# Nanobody swaps against a Pseudomonas TIR domain

A valine flanked by acidic side chains sits on a strand of our target, a TIR domain-containing protein from Pseudomonas. Our binder, a nanobody, is modelled against this strand. Every structure and binding effect here is predicted by computation rather than measured.

Target: MRNPARQPYLPGMATKEFIEQISAVFIFTVNYSPVLEVRMRNGDVFEEAGSWDHVSTVHKDLLRCSSLVLILPRTRLAVNPADIESLTLELAGGLPVLVVAMAADARYRVRADYEPEGAKGVYHSMGALLEALQ

Starting binder: DVQLVESGGGLVQAGGSLRLSCAASGFTISSASMLWGRQAPGKGREWVSDILGTTGRTVYASSVKGRFTISRDNAKNTLYLQMNNLKPEDTALYYCVKKGKLFSPDGVDVWGQGTQVTVSS

Computed backbone of the complex, before any changes:
């Protein structure tokens, strides 16, 4: 990536080119306020704080306009299957952990002890990613 | 008006160090996401490093990770790039950018004019 300057505006819609270079999106909180994180395939990162309504709407619109696959419902983590380098299923204390390794050294763990549906959530996320990779 | 002025570039031997400065005016640097980029002769622009306004988190391109450190001094409203173990391939015009908001109609990036770094072998 040579120029970081392409700036999407939703719902006016980011350029399709920018959307295709997204590696992952998720929501976290800083001092009780939600923040949308957008990670790019080249390693660059955008973070924008806002209201829950705003951040949730942008997240939903990004998923609608992209090939991102939701794998962690609690943080709304969705990843670009085209950017996945490996999927590994590990056991930690007898419980499954899906490790999703992305091209720019990012790794995400879908853990049975954090997921609302436990091990079922892990296997559902793995199935969704395997289906998208086909 | 928002302005960014880079300084600290120069000629340095391979293995050496430089610290670049980016003096910001017209906004509070701690409230914005900032980046350093570079452009080598005859090549496109390359993203180097971010410091994120929301969290203060720093992010680096793989080619500079472990050698370069982005930081800011909020009292001086100044962004820095500490460059260690410099290599000839780090030769470039280095510029800072105030990143515009990604999901706002008013988000506009503001660019500095750059400072030249030349690394001799």
């Amino acid at each position: 990536m040579r120029n970081p300057a392409r700036q999407p505006y939703l719902p006016g819609m980011a350029t399709k080119e920018f959307i295709e270079q997204i590696s992952a999106v998720f929501i976290f909180t800083v001092n009780y306020s939600p923040v949308l994180e957008v990670r790019m395939r080249n390693g660059d990162v955008f973070e924008e704080a806002g209201s829950w309504d705003h951040v949730s709407t942008v997240h939903k619109d990004l998923l609608r306009c992209s090939s991102l696959v939701l794998i962690l419902p609690r943080t709304r983590l969705a990843v670009n299957p085209a950017d996945i380098e490996s999927l590994t299923l590990e056991l930690a204390g007898g419980l499954p952990v899906l490790v999703v390794a992305m091209a720019a050294d990012a790794r995400y763990r879908v853990r049975a002890d954090y997921e609302p549906e436990g091990a079922k959530g892990v296997y559902h996320s793995m199935g969704a990613l395997l289906e998208a990779l086909q | 008006d928002v302005q960014l002025v880079e300084s600290g570039g120069g000629l340095v031997q391979a293995g050496g160090s430089l610290r670049l400065s980016c003096a910001a005016s017209g906004f509070t640097i701690s409230s914005a996401s900032m980046l350093w980029g570079r452009q080598a002769p005859g090549k496109g622009r390359e993203w180097v490093s971010d410091i994120l306004g929301t969290t203060g988190r720093t992010v680096y391109a793989s080619s500079v990770k472990g050698r370069f450190t982005i930081s800011r001094d909020n009292a001086k409203n100044t962004l820095y790039l500490q460059m260690n173990n410099l290599k000839p391939e780090d030769t470039a015009l280095y510029y800072c950018v105030k990143k515009g908001k990604l999901f706002s109609p008013d988000g506009v990036d503001v660019w500095g004019q750059g400072t030249q770094v030349t690394v001799s072998s």

Numbering is sequential along each chain, not by antibody convention. The valine is target V45, and its acidic neighbours are D44 and E47. Each mutant carries one binder swap and is compared with the working design, the best so far.

## 1. L52D

When introduced into this binder, L52D is predicted to impair binding severely. L52, in CDR2, rests against target V45 and E47, whereas the mutant cannot be placed reliably. Aspartate probably sacrifices a nonpolar fit while bringing negative charge near E47. We keep leucine.

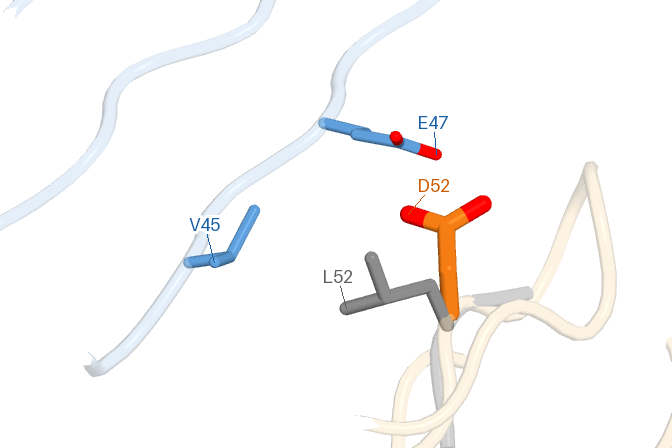
L52D overlaid on the earlier pose, with the old side chain gray, the new one orange, and target V45 and E47 blue. The close-ups each come from a single predicted structure, whose polar contacts are dashed; the text counts only contacts that most of the models share.

## 2. L35Y

If L35Y is made, binding is predicted to be better. L35, in CDR1, has no steady target contact, and tyrosine only grazes target R6. Elsewhere, binder T54 leaves target V35 to lie against E47 and hydrogen-bond with it. The tyrosine's own contact explains little, so the benefit may be indirect. This mutant becomes the working design.

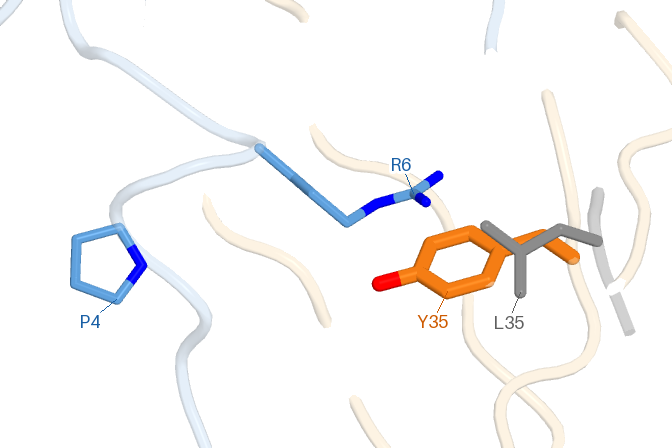
L35Y with target P4 and R6.

## 3. K99P

The short version for K99P: much worse predicted binding. K99, in CDR3, forms a salt bridge with target D44, hydrogen-bonds to the V45 backbone and leans on F46, although it lies near the positive R6. The mutant has no dependable binding position, plausibly because proline can supply neither polar interaction. Lysine stays.

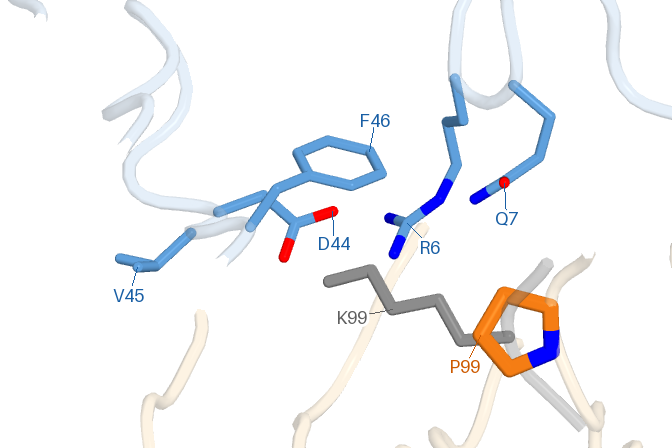
K99P overlaid on the earlier pose, with target R6, Q7, D44, V45 and F46.

## 4. D50E

Swapping in D50E is expected to leave a far weaker binder. D50, in CDR2, sits close to the like charge of target D44. With glutamate, no convincing complex emerges. The extra methylene may push the two acids closer or crowd the interface, so we retain aspartate.

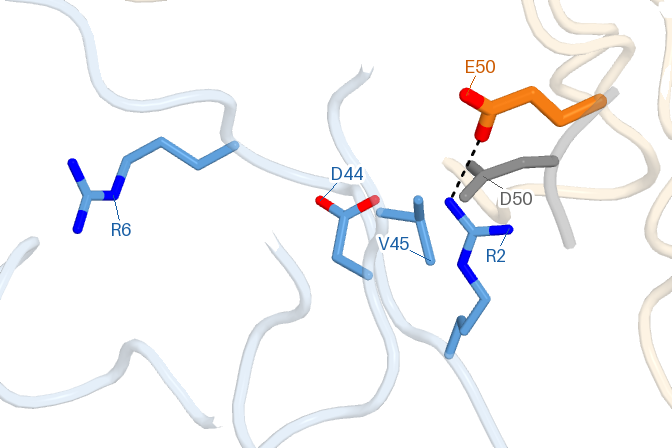
D50E with target R2, R6, D44 and V45.

## 5. V108Y

The V108Y mutant shows essentially unchanged predicted binding. V108, in CDR3, lies against target R2, while tyrosine just brushes Q7. Trading one contact near the target's N-terminus for another seems to matter little. The swap is not carried forward.

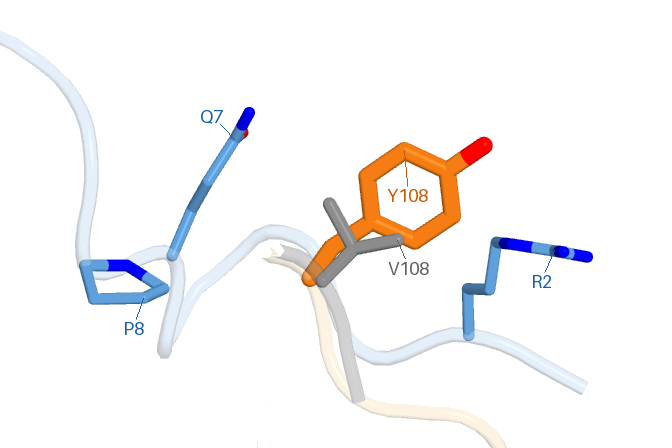
V108Y with target R2, Q7 and P8.

## 6. K99H

The interface after K99H is predicted to be far less stable. Lysine reaches target D44, the V45 backbone and F46, but the histidine mutant finds no reliable placement. Histidine is shorter and mostly neutral, so it probably cannot maintain the salt bridge. We keep K99.

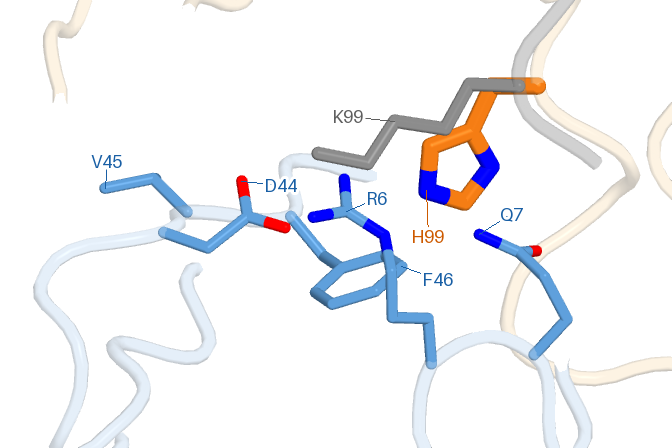
K99H overlaid on the earlier pose, with target R6, Q7, D44, V45 and F46.

## 7. R57Y

Introducing R57Y sharply impairs computed binding. R57, in CDR2, forms salt bridges with target E37 and E47, despite the nearby positive R39. With tyrosine, the binder's position becomes uncertain. A neutral ring presumably cannot replace a positive group shared between acids. Arginine remains.

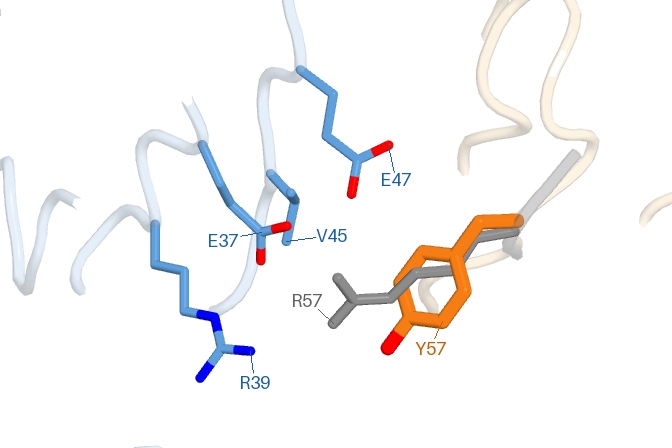
R57Y overlaid on the earlier pose, with target E37, R39, V45 and E47.

## 8. K99G

If K99G is made, binding is expected to be much poorer. Glycine removes the side chain that engages target D44, V45 and F46, and no trustworthy complex results. Rigid proline, aromatic histidine and flexible glycine all fare badly, suggesting that lysine's charge and reach are what count. The working design stands.

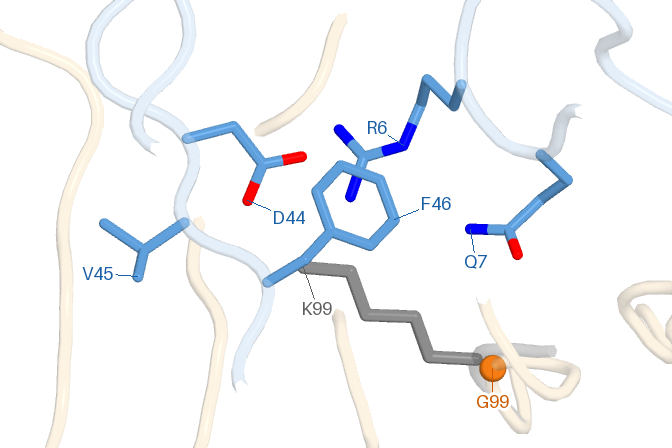
K99G overlaid on the earlier pose, with target R6, Q7, D44, V45 and F46.

## 9. L52V

The short version for L52V: far worse modelled binding. Leucine covers target V45 and E47, while the valine mutant has no well-defined placement. Valine is nonpolar too, but it is shorter and branches nearer the backbone, so it may not span the gap. Leucine stays.

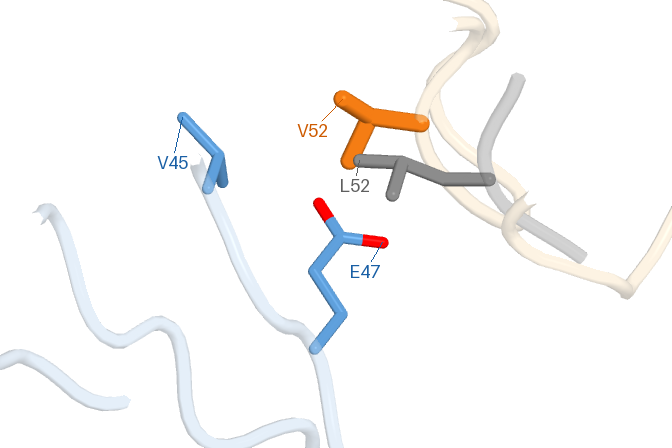
L52V with target V45 and E47.

## 10. V59T

Swapping in V59T is predicted to leave a much weaker binder. V59, in CDR2, touches target V45, and the mutant cannot be positioned with confidence. Threonine has a similar shape but replaces a methyl with a hydroxyl, which probably suits this nonpolar contact poorly. We keep valine.

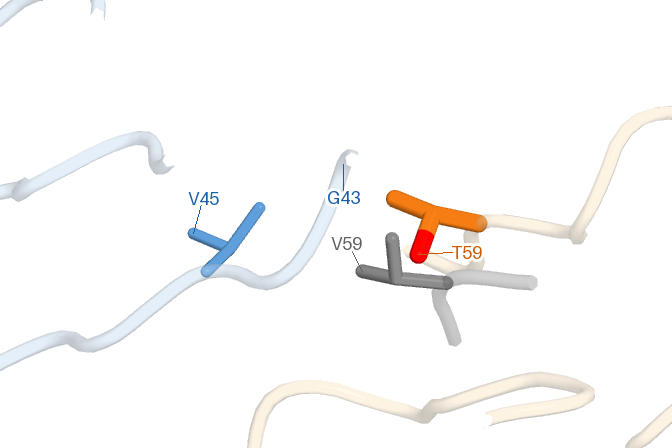
V59T with target G43 and V45.

## 11. L52H

The L52H mutant shows greatly reduced predicted binding. Leucine's fit against target V45 and E47 gives way to an uncertain arrangement. Histidine is flat and polar, and together with aspartate and valine it suggests that both shape and nonpolar character matter here. The swap is dropped.

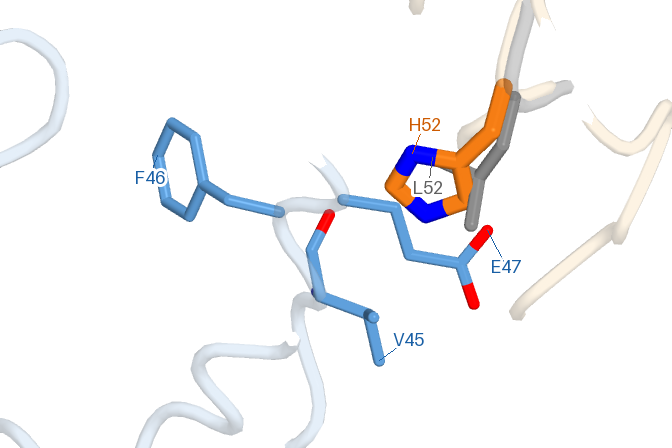
L52H overlaid on the earlier pose, with target V45, F46 and E47.

## 12. Y35K

The interface after Y35K is predicted to be more stable. Where the CDR1 tyrosine only skims target R6, lysine forms a salt bridge with D44. The binder also shifts: its F103 gains contact with target V55, and its L102 loses target P8.

The salt bridge is a plausible cause of the gain, and the added positive charge may also ease repulsion between binder D50 and target D44. This mutant becomes the working design.

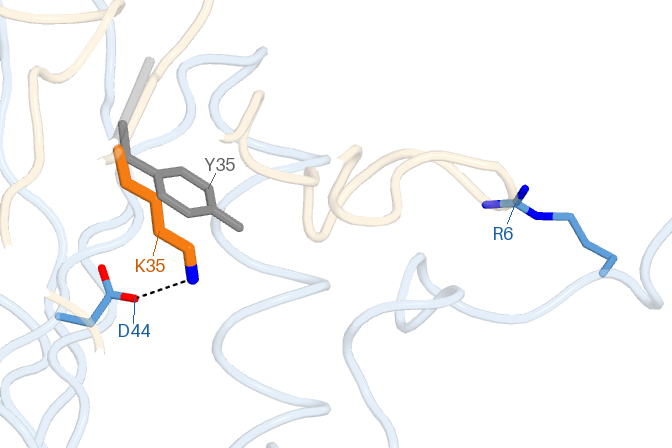
Y35K with target R6 and D44.

## 13. L102F

Introducing L102F has no appreciable effect on predicted binding. L102, in CDR3, nestles against target L36, V38 and E48. Phenylalanine keeps L36, V38 and a backbone hydrogen bond to E48, and trades the E48 packing for M13, F18, F46 and V58. The contacts do not explain why this broader footprint brings no gain. We retain leucine.

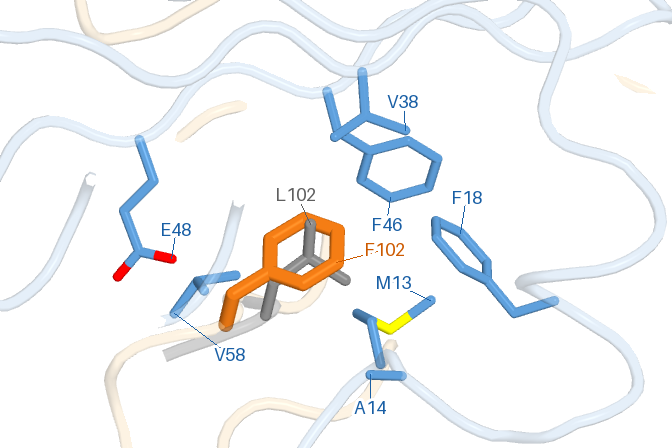
L102F with target M13, A14, F18, V38, F46, E48 and V58.

## 14. V59T

If V59T is made in the design now carrying K35, binding is expected to be poorer. Threonine still meets target V45, as valine does, but binder F103 loses target V55. The penalty is clear, though milder than before, perhaps because K35 helps hold the complex together. A hydroxyl again seems ill-suited beside V45, and valine stays.

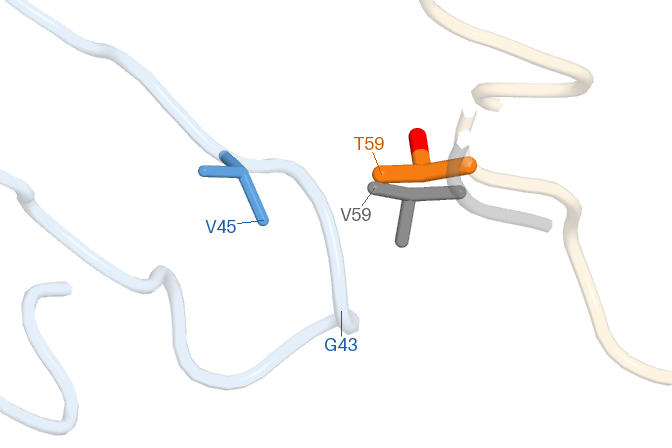
V59T with target G43 and V45.

## 15. G107Q

The short version for G107Q: about the same predicted binding. G107, in CDR3, makes glancing contact with target M13, and glutamine finds no steady partner. The added side chain appears tolerated but idle, so it is not adopted.

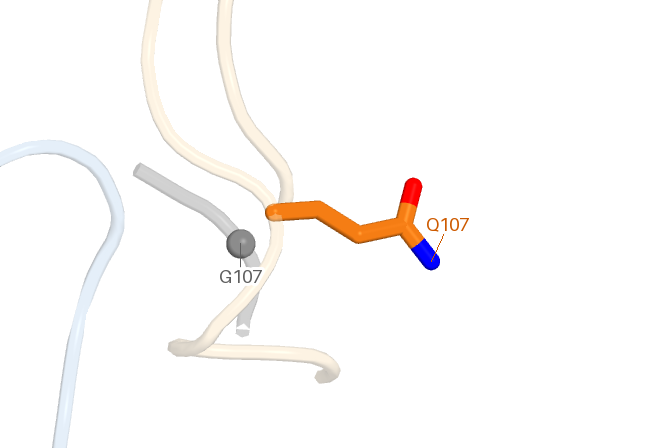
G107Q, with no target residue close enough to be drawn.

## The resulting binder

The best design overall is mutant 12: DVQLVESGGGLVQAGGSLRLSCAASGFTISSASMKWGRQAPGKGREWVSDILGTTGRTVYASSVKGRFTISRDNAKNTLYLQMNNLKPEDTALYYCVKKGKLFSPDGVDVWGQGTQVTVSS

It differs from the start only by L35K, reached by way of tyrosine. It is predicted to bind better than the starting binder, with moderate confidence in the modelled interface.

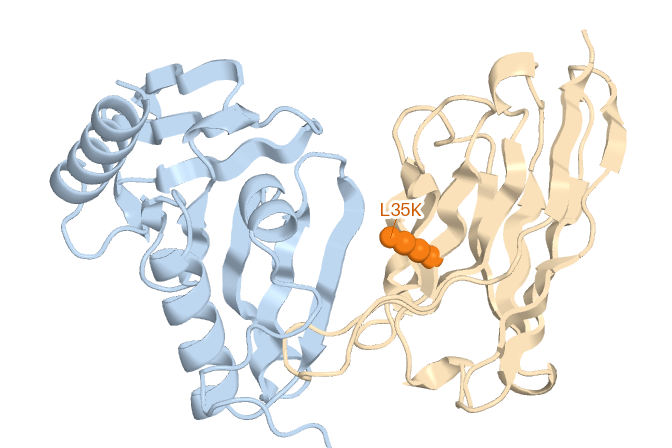
The final complex, with the target pale blue, the binder pale orange and the L35K side chain as orange spheres.

## What this target wants

The predictions favor long, positive side chains facing the target's acids: binder K35 and K99 at D44, and binder R57 between E37 and E47. Around target V45 they favor nonpolar side chains of the proper shape, leucine at binder position 52 and valine at 59. Binder W47, T55 and F103 also make contacts, but no swap tests them.

In CDR3, position 102 accepts leucine or phenylalanine against target L36 and V38, while the swaps at 107 and 108 make little difference. The predictions argue against removing the charge at 57 or 99, lengthening the acid at 50, shortening the side chain at 52, or placing polar groups against target V45.